# Recognition of a GCN5-related N-acetyltransferase by a helical minibinder

The target was a GCN5-related N-acetyltransferase from *Ferrimonas balearica*. Its binding site comprised a loop rich in glycine and arginine, the helix following that loop, and a neighbouring helix, bordered by several strands and the amino terminus.

Target sequence: MKQPTTEHAGLRRATKSDLPALLALEQACFGHHSYPDFFFRQALDCWGDQLWLAEQNGEVLGYLLMAPGQQQEGWILALAVAEAARGRGLARSLLNQALSEAKRYACLKLTVDPANTAALALYQSLGFDTVDQEPDYFGPGQARLVLAWTP

Starting binder, 82 residues: SWELSDEELDILYEKFEKLLEETYKKLAEIGDLDLEVMALDTIKAFKKKYPDLLSAKYSDKETDEILDYLFDYFLDQIGRNQ

All structures and outcomes described here were computed, by predicting each complex and assessing its interface, and none was measured.

## 1. W2M

The starting binder served as the first working design. Its W2, in the amino-terminal loop, rested against target K2, Q3 and P4. Replacing it with methionine was predicted to be harmless but no help, and the mutation was set aside. M2 only grazed target K2, suggesting that the tryptophan's packing contributed little.

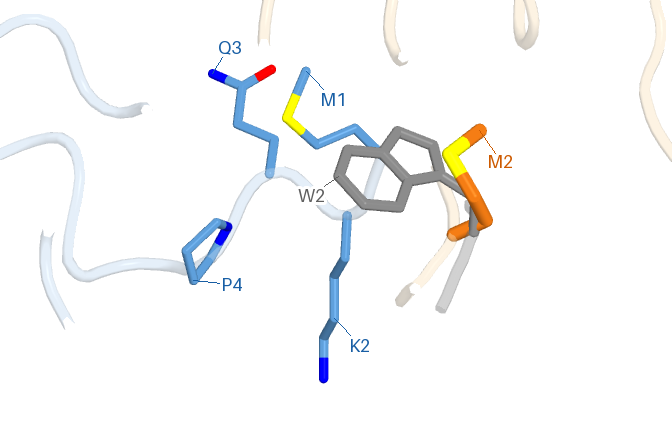
W2M beside target M1, K2, Q3 and P4, with the old side chain in gray, the new one in orange and target residues in blue. These views use one predicted model apiece and draw its polar contacts as dashes; some don't hold up in repeat predictions, and the text doesn't count them.

## 2. D76R and Q77W

Both mutations lay in the binder's third helix. D76 packed against target V81, R86 and G89 and hydrogen-bonded to the target backbone from G87 through A91, while Q77 touched target R86. The pair was expected to reduce affinity greatly and was dropped.

No reliable binding arrangement emerged. Backbone NH groups at the start of a helix often cradle an anion, so arginine was probably a poor substitute for aspartate, although the tryptophan may also have interfered.

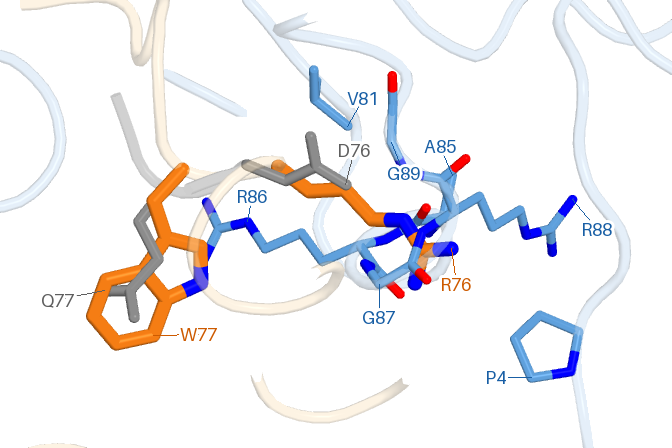
D76R and Q77W laid onto the earlier design's pose, near target V81 and A85 through G89.

## 3. D72N and D76V

This trial replaced binder D72, which formed a salt bridge with target R92, and D76, bonded to the target loop one helical turn away. The variant underperformed badly in silico and was discarded. It could not be placed on the target with confidence. Removing two negative charges beside an arginine-rich loop was a plausible cause, but their effects were not separated.

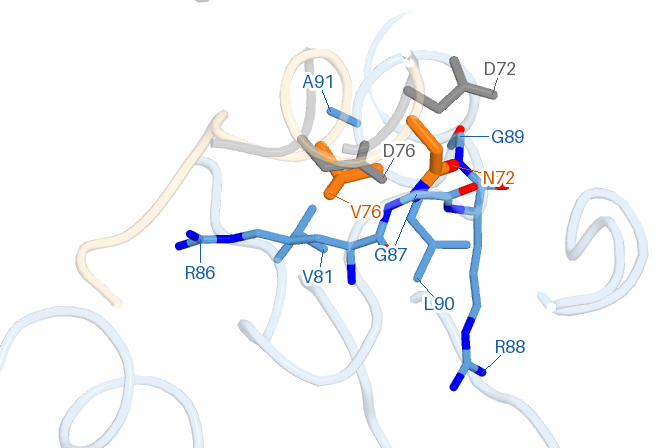
D72N and D76V laid onto the earlier design's pose, near target V81 and R86 through A91.

## 4. I78A

Binder I78, in the tail after the third helix, contacted target L79, A91, A118 and A119. Shortening it to alanine was expected to enhance affinity, and I78A entered the working design.

A78 packed only against target A119, and binder L35 and L75 lost contact with target R92. Reduced packing did not explain the gain, though a smaller side chain may have let the tail settle with less strain.

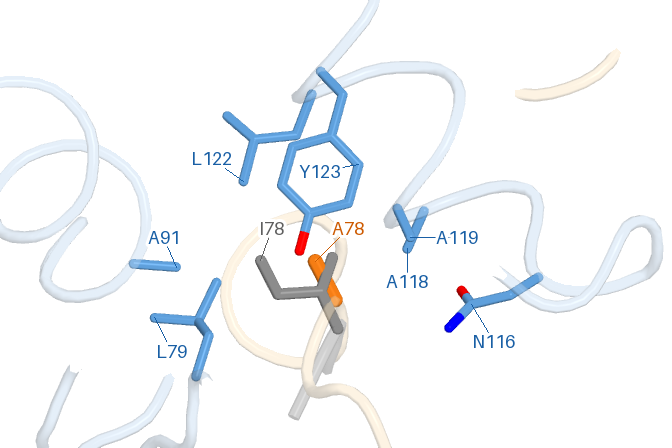
I78A among target L79, A91, N116, A118 and A119.

## 5. D76A and A78P

Alanine replaced the loop-binding D76, and proline replaced A78, which lay against target A119. The combination was predicted to be very harmful and was not kept.

The binder shifted: A76 merely brushed target L79 and V81, P78 met target Y123, and W2 left the target's amino terminus. The lost aspartate hydrogen bonds probably mattered, though proline could also have distorted the tail.

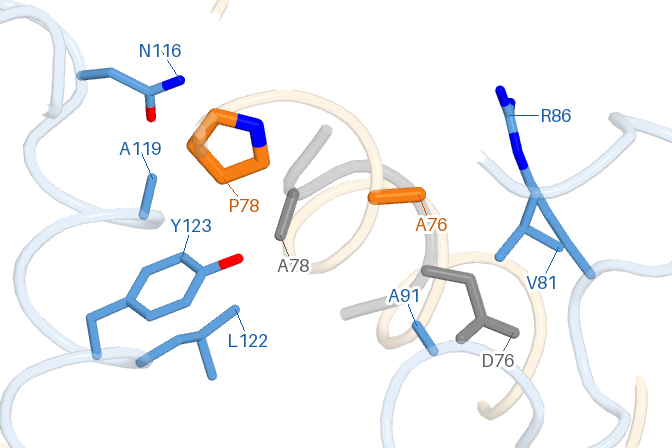
D76A and A78P with target V81, R86, A91, A119 and Y123.

## 6. Q77S and R80K

Binder Q77 lay against target R86, while R80, in the tail, touched target F30 and shared a backbone hydrogen bond with target L79. The double mutant outperformed the working design in silico and replaced it.

S77 still contacted target R86, whereas K80 only skimmed target F30 and N116. The contacts offered no clear explanation, and neither mutation could be credited alone.

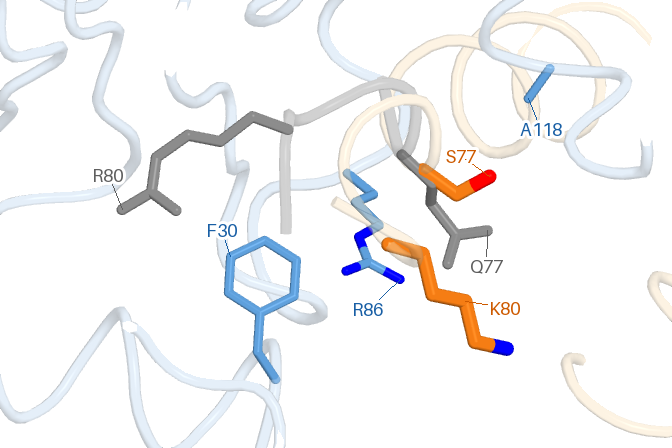
Q77S and R80K near target F30, R86 and A118, with the old binder laid onto the new pose.

## 7. Y69N

Y69, in the binder's third helix, leaned on target G87. Asparagine there was expected to leave affinity about unchanged and was not adopted. N69 instead met target M1 and P4, and binder E65 gained a hydrogen bond to target Q3. These contacts may have offset the loss of the ring.

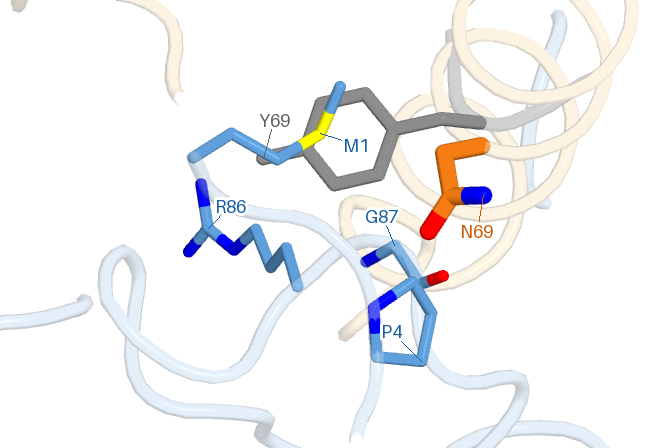
Y69N with target M1, P4, R86 and G87.

## 8. W2L and F74Y

Binder W2 touched target Q3 and P4, and F74, in the third helix, covered target T117 and A118. The mutations were predicted to be harmless, without benefit, so the working design stood.

L2 made little contact. Y74 preserved the ring's packing and hydrogen-bonded to the backbone of target A118, while binder L75 lost target L122. A new hydrogen bond may only repay the cost of displacing water.

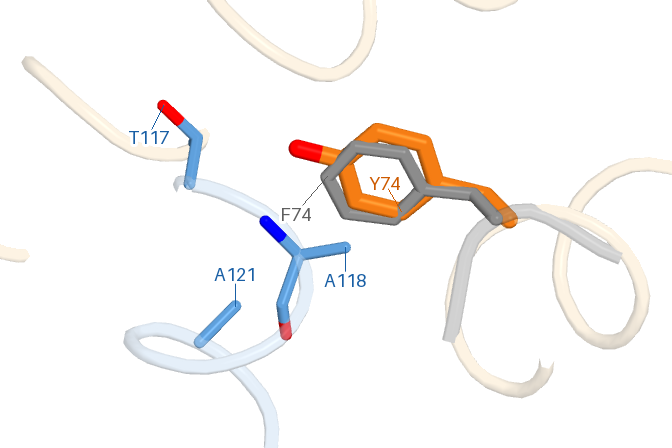
F74Y beside target T117, A118 and A121.

## 9. L33Y and K80R

Binder L33, in the loop between the first two helices, contacted target Q124, and K80 lightly touched target F30 and N116. Introducing tyrosine and restoring arginine was predicted to be helpful, and both were carried forward.

Y33 remained against target Q124, and R80 regained the backbone bond to target L79. Either the broad aromatic face or a better-seated tail could have produced the gain.

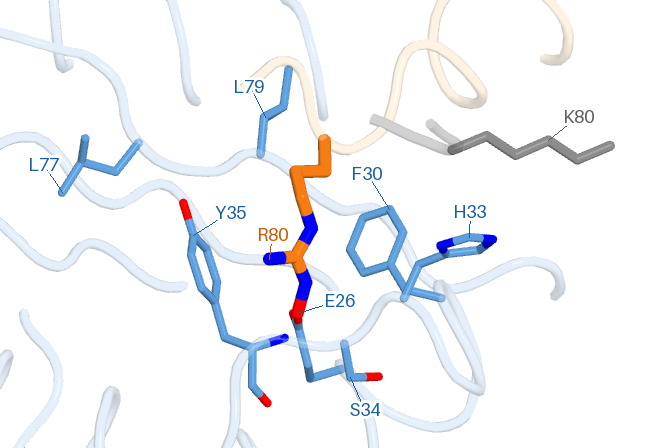
K80R near target F30, H33, Y35, L77 and L79, with the old binder laid onto the new pose.

## 10. G79R

G79, in the binder's tail, made only glancing contact with target F30 and L79. Arginine was expected to reduce affinity, so glycine stayed.

R79 packed against target F30 and bonded to the backbone of target C29, but approached the positively charged target R86. Binder A78 also lost its backbone hydrogen bond to target N116. Lost glycine flexibility was a possible cause, perhaps compounded by repulsion.

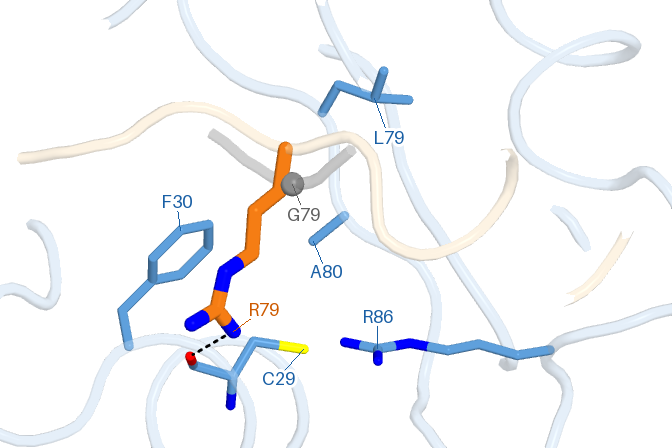
G79R with target C29, F30, L79, A80 and R86.

## 11. D76E and R80E

Glutamate replaced both binder D76, at the target's glycine-rich loop, and R80, whose backbone paired with target L79. The variant underperformed in silico and was set aside.

E76 retained the hydrogen bonds to target G87 through A91. E80 formed a salt bridge with target R144 but approached the like-charged target D113. Keeping a carboxylate at position 76 may explain why the loss was milder than with other replacements there. The remaining penalty could have come from either mutation.

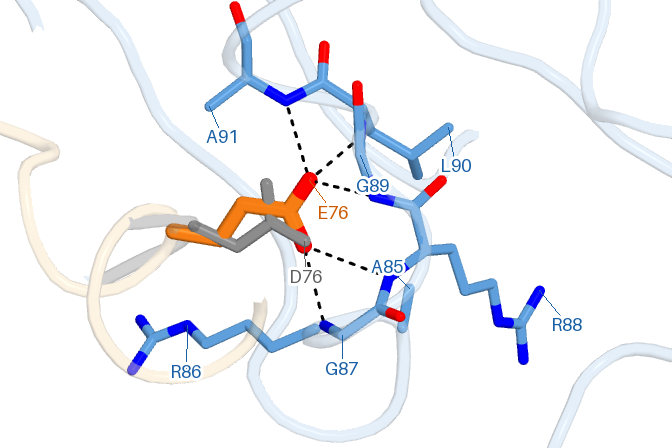
D76E beside target A85 through A91.

## 12. Y33T

Binder Y33, resting on target Q124, was changed to threonine. This was predicted to be harmful, and tyrosine was retained. T33 still reached target Q124, so the extent of that packing may have mattered. Binder R80 also came near target R86, a possible source of repulsion.

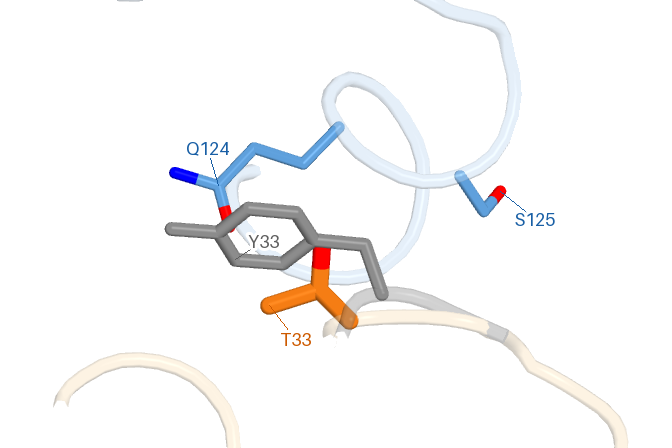
Y33T beside target Q124 and S125.

## 13. Y69S and R80Q

Binder Y69 contacted target K2 and G87, and R80 held its backbone bond to target L79. The double mutant performed about as well as the working design in silico and was not adopted.

S69 touched target M1. Q80 kept the backbone bond and added hydrogen bonds to target T111, D113 and N116. The extra polar contacts apparently brought little, unless the change at position 69 cancelled their benefit.

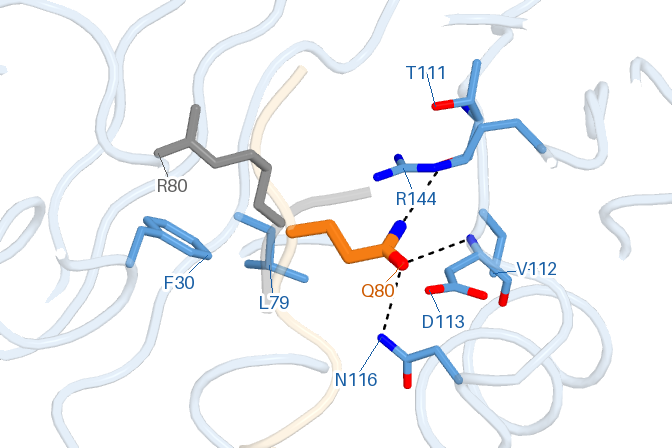
R80Q among target L79, T111, V112, D113 and N116.

## 14. W2T and S77W

Binder W2 lay along target K2 through P4, and S77 against target R86. Together the mutations were expected to reduce affinity sharply, and neither was kept.

T2 had no stable target contact. W77 still met target R86, but binder F74 lost its packing against target T117 and A118. Since earlier replacements of W2 were tolerated, bulk at position 77 was the likelier cause, although it was not tested alone.

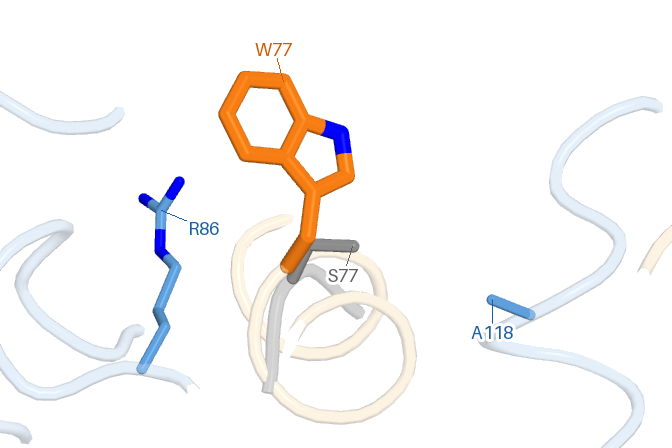
S77W with target R86 and A118.

## 15. S5A and G79N

Binder S5, just before the first helix, grazed target M1, and G79 brushed target F30 and L79. The pair was predicted to be harmful and was dropped.

A5 remained marginal, while N79 packed against target F30 and A80 and bonded to the backbone of target V81. As with G79R, binder A78 lost its bond to target N116 and binder L35 lost target A121. The recurrence with a neutral residue suggested a problem of tail geometry more than charge.

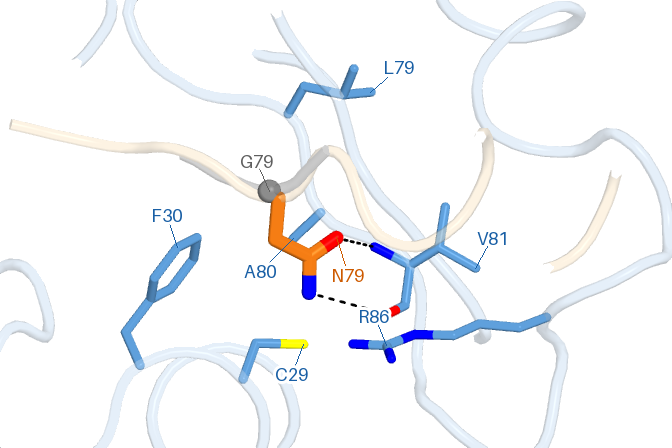
G79N among target F30, L79, A80, V81 and R86.

## 16. L4V and F74I

Binder L4, in the amino-terminal loop, shared a backbone hydrogen bond with target K2, and F74 covered target T117 and A118. The mutations were predicted to be neutral overall and were not carried forward.

V4 paired with target M1 instead, and I74 scarcely reached target A118. Either the ring was dispensable or new contacts between the amino termini compensated.

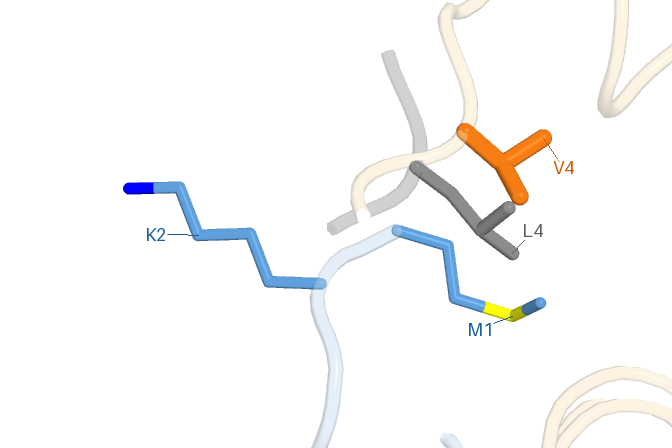
L4V beside target M1 and K2.

## The resulting design and the target's preferences

The best design was that of trial 9, carrying L33Y, Q77S and I78A, with position 80 back at its original arginine. It far outperformed the starting binder in silico, and its interface was predicted with confidence.

Final sequence: SWELSDEELDILYEKFEKLLEETYKKLAEIGDYDLEVMALDTIKAFKKKYPDLLSAKYSDKETDEILDYLFDYFLDSAGRNQ

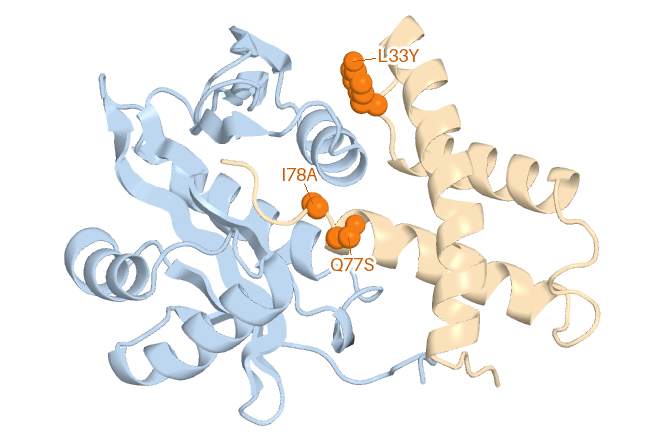
The whole final complex, with the target in pale blue, the binder in pale orange and side chains that differ from the start as orange spheres.

Above all, the predictions favored aspartate at binder position 76, hydrogen-bonded to the target backbone from G87 through A91. Every variant lacking it fared worse, although each carried a second mutation. Nearby, binder D72 paired with target R92. Binder Y24, L35, M38 and F74 covered the target helix from T117 to S125, and at position 33 tyrosine was preferred to threonine against target Q124.

Immediately after D76, the predictions favored small residues: serine at 77, alanine at 78 and glycine at 79. Binder positions 2, 4, 69 and 74 tolerated substitution, and position 80 made its backbone bond to target L79 with several different side chains. The predictions argued against removing the carboxylate at 76 or adding bulk at 77 through 79, even where a larger residue made more contacts.